Our target was adenylate kinase from Nostoc linckia, an enzyme that transfers phosphate between adenine nucleotides.

Target sequence: MRIILLSDSNSIKNVQGKKLAEFYTTSYYDWQFLDDPAVVEAAKDILLKPSWIIDSFPRNLSQCRMITEFDFAIYLKLNQESGKLKEVLQYFQQQNRLTTLNASIETETLFGEILDAILPF

We began with a helical minibinder of 66 residues: MSDEEIAEFLLDELERLLDESEDKDEAFREFFRLAAANGDKLSEASRKYVKKEYWRIVRRHNARRQ

In silico complex, binder last:
Amino acid sequence: MRIILLSDSNSIKNVQGKKLAEFYTTSYYDWQFLDDPAVVEAAKDILLKPSWIIDSFPRNLSQCRMITEFDFAIYLKLNQESGKLKEVLQYFQQQNRLTTLNASIETETLFGEILDAILPF
Amino acid sequence: MSDEEIAEFLLDELERLLDESEDKDEAFREFFRLAAANGDKLSEASRKYVKKEYWRIVRRHNARRQ
């Protein structure tokens, strides 16, 4: 299970990333405090693993192209978008591989919507 | 098989895969393969039922750890 979490909110990604990692018994990688060279270096080995949940990567098109295999890219959307994720969102949306969920809802409800989106029905 | 029988088959397989597989990631991948192969045979109500029971089964399995 390889999941890319995207959102303008670090706290929402952190809460949902931890819940997903517990549910699937896998690792959550919160890279929000790494600069771009450091996150690229951290991601190289982790992206090769069969299971991961990543946060704060990719941040630009060059980093998107580092991700050769993944299962889900999930955008936890707030009412106002900063524009910081525009390139990344377009990259996954153009492949029809972006799942967008309304993140302005209660935490447990949002987690349930993430789990529902992962099932192939 | 009826719609309800297919739903119960998927849920029974989920429990078996979680109990028997040495690799939990492989158990989820196999379940998703079975779910994708059978999903179009389920009514909307049965899809919702499977989604709800999926959460319960996984949480029960996680809670059964030693």

The site brought together the target's N-terminus, the stretch from F23 to T25, and the C-terminal helix and tail, including L115, L119, P120 and F121. The binder met it mainly with its second and third helices. Every structure and every effect on binding here was computed from a model of the interface, and none was measured. Each step made one or more swaps in the working design, the best binder so far.

## Step 1: Y54F

The binder's Y54, in helix 3, lay against the target's F23 and L119 and hydrogen-bonded to its Y24. In simulations, the Y54F variant was predicted to bind less favorably than the working design, and was dropped. Phenylalanine still touched those residues, but without a hydroxyl it lost the hydrogen bond, which probably explained the decline.

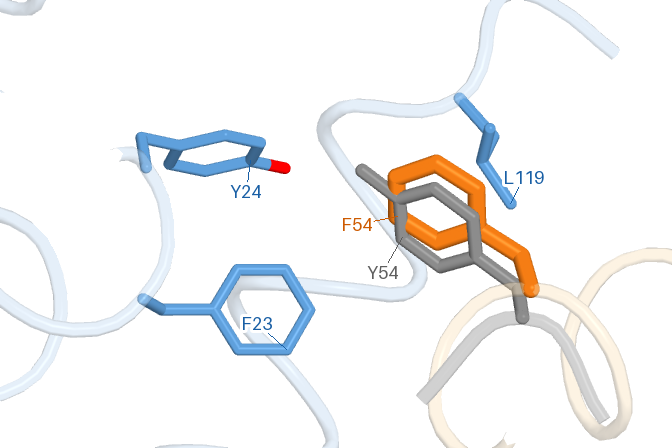
Y54F beside the target's F23, Y24 and L119, with the old side chain gray, the new one orange and target residues blue. Dashes in these pictures mark polar contacts in a single prediction; the text counts only contacts that most of the models share.

## Step 2: F28I

In helix 2, the binder's F28 rested on the target's Y24. F28I was predicted to be roughly neutral for binding, so the working design stayed. Isoleucine reached Y24 too, suggesting that this hydrophobic contact did not require a ring.

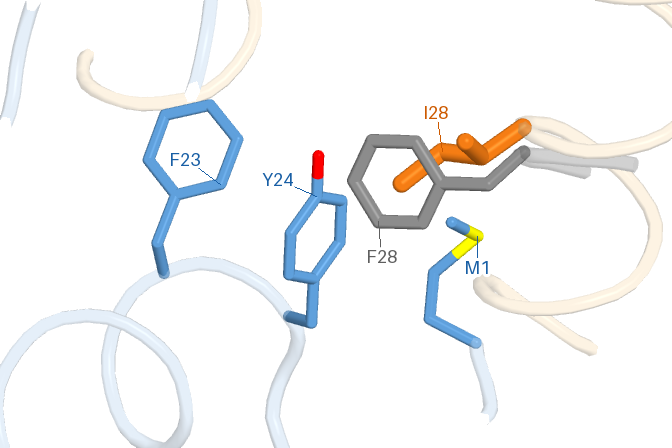
F28I with the target's M1, F23 and Y24.

## Step 3: K24R + F31S

The binder's K24 leaned on and hydrogen-bonded to the target's T25, while its F31 only grazed the target's L119. Modelled binding fell sharply, and we kept neither swap. Arginine merely brushed T25, serine made no lasting contact, and the binder's Y54 lost its bond to the target's Y24. Removing a large hydrophobic side chain may have unsettled the binder, though either swap could have been responsible.

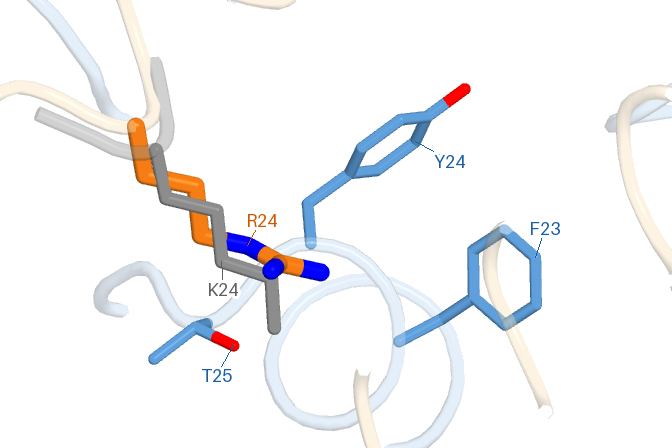
K24R with the target's F23, Y24 and T25.

## Step 4: F32L + V58Q

The binder's F32 nestled among the target's M1, I118 and L119, and its V58 touched the target's F23. These swaps seemed to leave predicted affinity far lower, and were discarded. No reliable bound arrangement emerged, so there were no new contacts to read. A smaller side chain at 32, a polar one at 58, or both may have spoiled the hydrophobic fit.

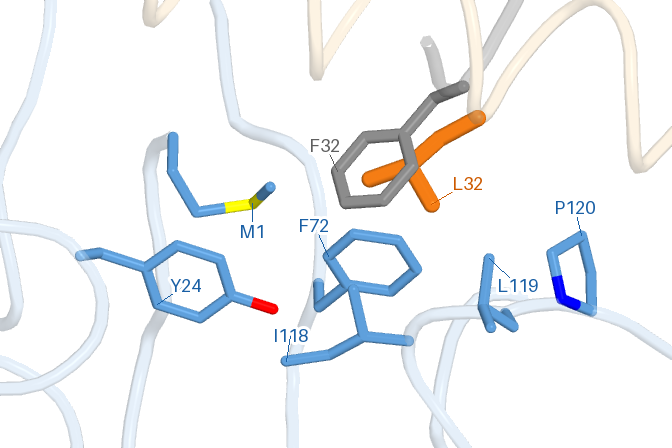
F32L with the target's M1, Y24, F72, I118, L119 and P120.

## Step 5: G39F + K51F + Y54F

The binder's G39 skimmed the target's F121, its K51 lay along the target's D116, L119 and F121, and Y54 sat as before. The variant was expected to hold on much more loosely than the working design, which remained. The model could not place it with confidence. Y54F alone had cost less, so the other new rings probably added trouble, perhaps by crowding the target's tail.

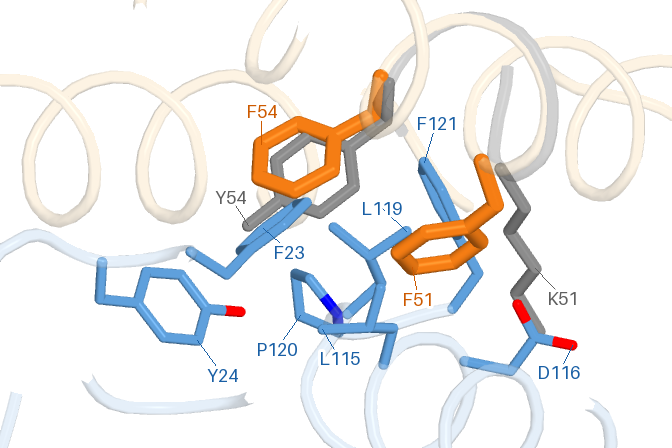
K51F + Y54F, laid onto the earlier design's pose, with the target's F23, Y24, D116, L119 and F121.

## Step 6: A36E

The binder's A36, in helix 2, touched the target's P120. The A36E variant's affinity was estimated to be higher, and it became the working design. Glutamate touched the same proline and gained no partner of its own, so the contacts did not explain the improvement.

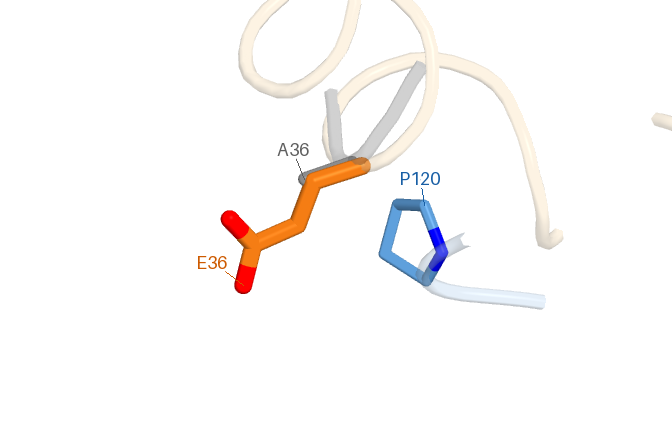
A36E beside the target's P120.

## Step 7: R47Q + W55R

In helix 3, the binder's R47 lay on the target's F121, and its W55 covered the target's F23, F111, G112 and L115. In simulations, this variant was predicted to bind far more favorably, and both swaps were carried forward. Glutamine stayed on F121. Arginine kept contact with G112 and L115, hydrogen-bonded to the G112 backbone and formed a salt bridge with the target's D116. A long, positively tipped side chain plausibly suited this hydrophobic patch with acidic edges, although neither swap was tested alone.

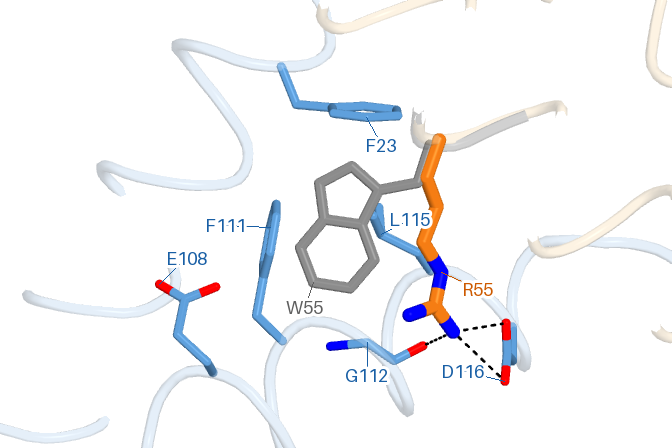
W55R with the target's F23, E108, F111, G112, L115 and D116.

## Step 8: R29E + F32E + R59Y

The binder's R29 paired with the target's D71 and bonded to its P50 backbone, despite the nearby positive R2. The binder's F32 sat among the target's M1, Y24, I118 and L119, and its R59 touched the target's F23 and paired with E108. Together the swaps were predicted to be detrimental, and were dropped. Tyrosine stayed on F23, but both glutamates made only glancing contact. Lost salt bridges and a charge in a hydrophobic hollow were both plausible causes.

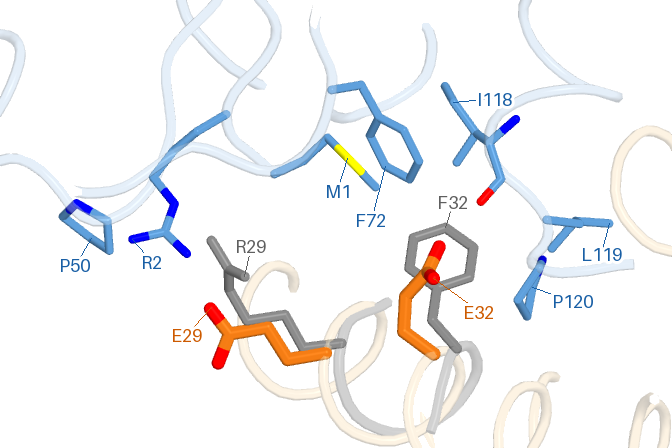
F32E + R29E with the target's M1, R2, P50, F72, I118, L119 and P120.

## Step 9: E36T + Q47M + K51H

These binder positions all faced the target's tail: E36 on P120, Q47 on F121, and K51 along D116, L119 and F121, bonding to the F121 backbone. Computed binding dropped steeply, so the working design stood. Threonine now bonded to the target's E22 backbone, methionine grazed its F23, and histidine met its F23 and Y24. The binder had apparently lost its grip on the tail and shifted position.

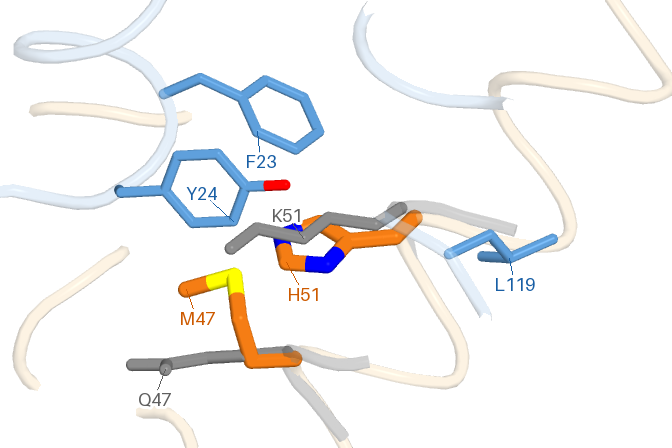
K51H + Q47M with the target's F23, Y24 and L119, the old binder laid onto the new pose.

## Step 10: E30A + R59E + H61N

The binder's E30 and H61 had no lasting target contact, while its R59 touched the target's F23 and paired with E108. The swaps appeared to raise predicted affinity, and all three entered the working design. A30 and N61 stayed clear of the target, and E59 remained on F23. The binder's R55 left the target's G112 and D116 for F111 and a salt bridge with E108, despite approaching the target's positive K19. Removing R59 may have freed E108 for it, but no swap was isolated.

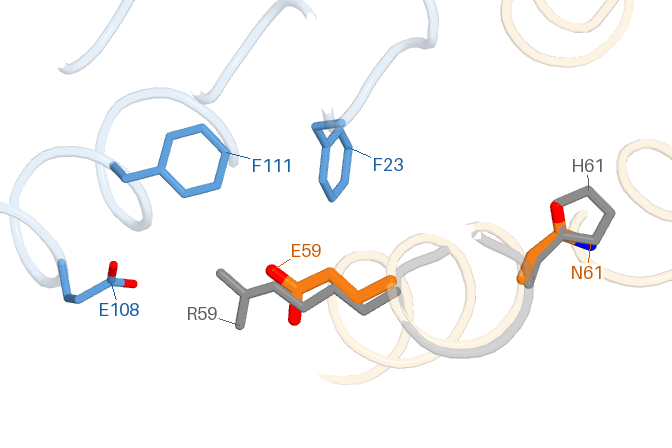
R59E + H61N with the target's F23, E108 and F111.

## Step 11: D25F + R55I + N62Q

The binder's D25 bonded to the target's M1 backbone and touched S51. Its R55 held the target's E108, F111 and L115, and its N62 bonded to the target's E22 and F23 backbones. The variant was expected to grip far more loosely, and was set aside. Glutamine kept its bonds, but phenylalanine lay on the target's P50 and S51, and isoleucine on F23 and L115. The binder's R29 also lost the target's P50 and D71. Giving up these polar links probably outweighed the new packing.

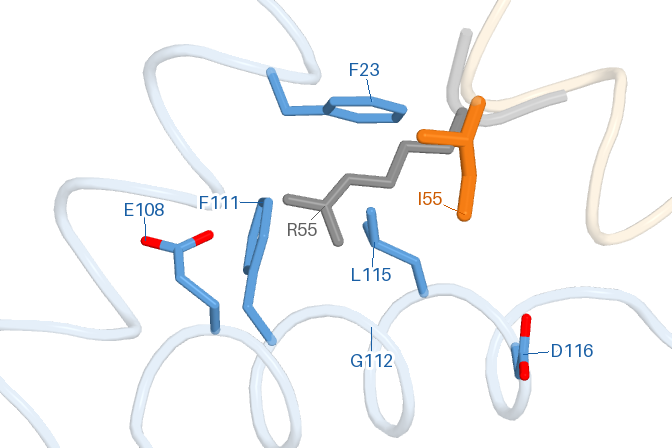
R55I with the target's F23, E108, F111, G112, L115 and D116.

## Step 12: K24H + K51E

The binder's K24 rested on the target's T25, and its K51 ran past the target's D116 and L119 to F121. This variant's affinity was estimated to be much lower, and neither swap was kept. Histidine hardly reached T25, while glutamate lost F121 and put a negative charge beside D116. Repulsion was a likely contributor, though the change at 24 could also have mattered.

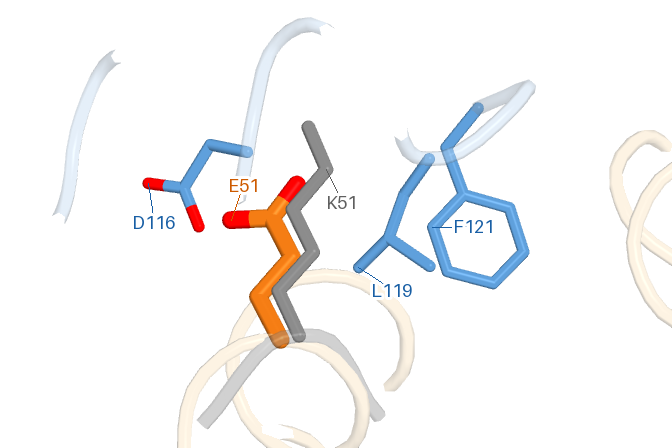
K51E with the target's D116, L119 and F121.

## Step 13: R55K

The binder's R55 still paired with the target's E108 and lay over F111 and L115. In simulations, the R55K variant was predicted to bind about as favorably as the working design, which kept its arginine. Lysine touched the target's G112 and L115, bonded to the G112 backbone and paired with D116. Apparently either positive side chain, and either acidic partner, could serve.

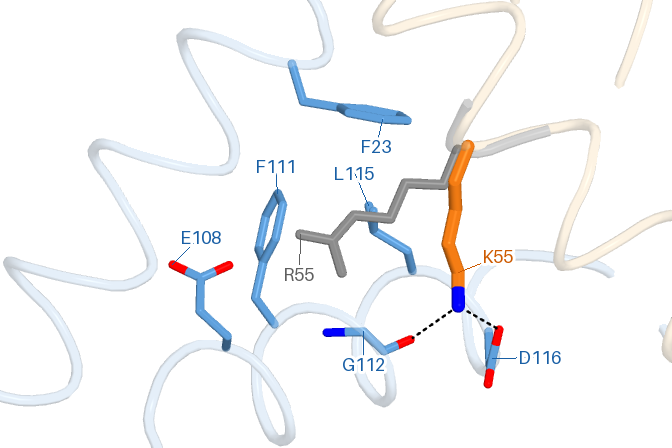
R55K with the target's F23, E108, F111, G112, L115 and D116.

## Step 14: E36V + R55Y + V58W

The binder's E36 touched the target's P120, its R55 reached the target's E108, F111 and L115, and its V58 met the target's F23. The combination was predicted to be highly detrimental, and was discarded. It gave no dependable docked structure. Losing the charge at 55 or adding bulk at 58 might have hurt, as might replacing E36.

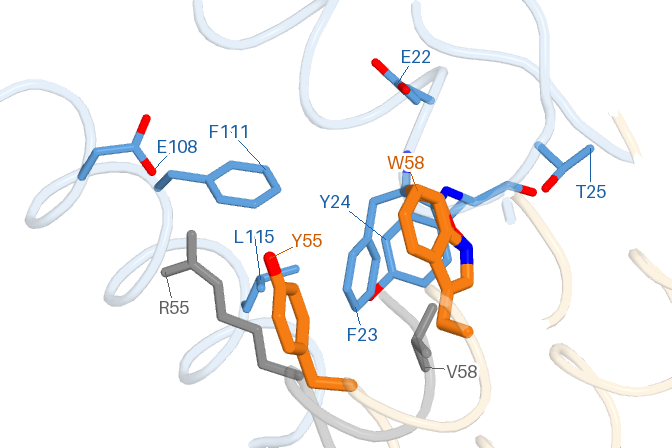
R55Y + V58W with the target's E22, F23, Y24, T25, E108, F111 and L115.

## Step 15: Y54D

The binder's Y54 still spanned the target's F23 and L119 and bonded to its Y24. Modelled binding plunged after Y54D, so tyrosine stayed. No convincing placement was found. Phenylalanine had removed only the hydroxyl, whereas aspartate also removed the ring and brought charge to a hydrophobic surface, which probably explained the larger loss.

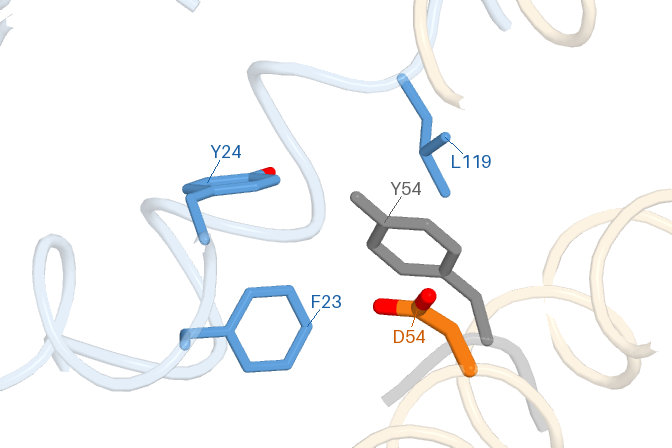
Y54D, laid onto the earlier design's pose, with the target's F23, Y24 and L119.

## Step 16: F31L

The binder's F31, in helix 2, only brushed the target's L119. F31L seemed to leave predicted affinity far lower, and was dropped. Leucine grazed the target's P120, while the binder's F32, E36 and Y54 lost, respectively, the target's I118, P120 and the bond to Y24. F31S had accompanied the loss of that same bond, suggesting that the ring held its neighbors in place.

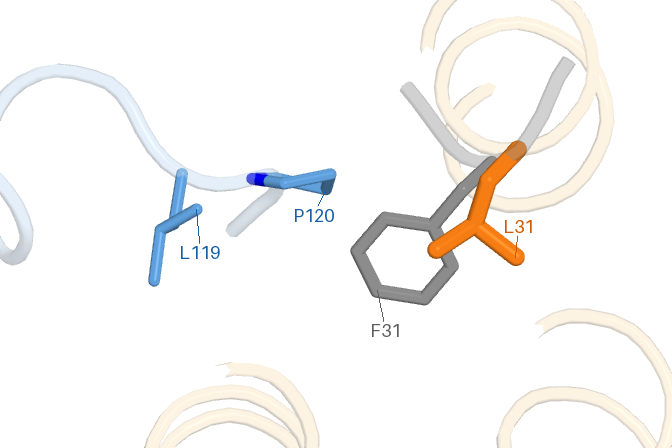
F31L with the target's L119 and P120.

## What the target wanted

The best design came from step 10. It carried E30A + A36E + R47Q + W55R + R59E + H61N and, with a confidently modelled interface, was predicted to bind far better than the start.

Final sequence: MSDEEIAEFLLDELERLLDESEDKDEAFRAFFRLAEANGDKLSEASQKYVKKEYRRIVERNNARRQ

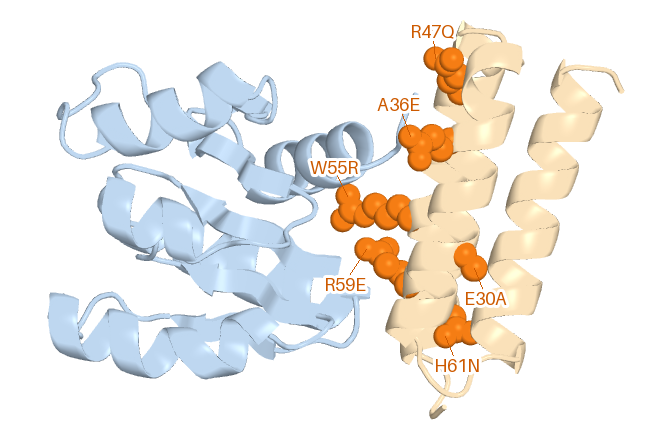
The final complex, with the target pale blue, the binder pale orange and side chains that differ from the start as orange spheres.

The predictions favored an aromatic center on the binder: Y54, with both ring and hydroxyl, against the target's F23, Y24 and L119, and F31 apparently as a support. Binder position 28 accepted phenylalanine or isoleucine. On weaker evidence from combined swaps, they also favored keeping the binder's F32 on the target's M1, I118 and L119, and its modest V58 on the target's F23.

Around that center, they favored arginine or lysine at binder position 55, within reach of the target's E108 or D116, and glutamate over alanine at 36. The binder's K51 along the target's tail, and its K24, D25 and R29 at the rim, looked worth preserving, though none was changed alone.

What the predictions discouraged was shrinking the binder's side chain at 31 or stripping the hydroxyl or ring from 54. More tentatively, they argued against an acid at 32 or 51, and against trading polar links for hydrophobic bulk.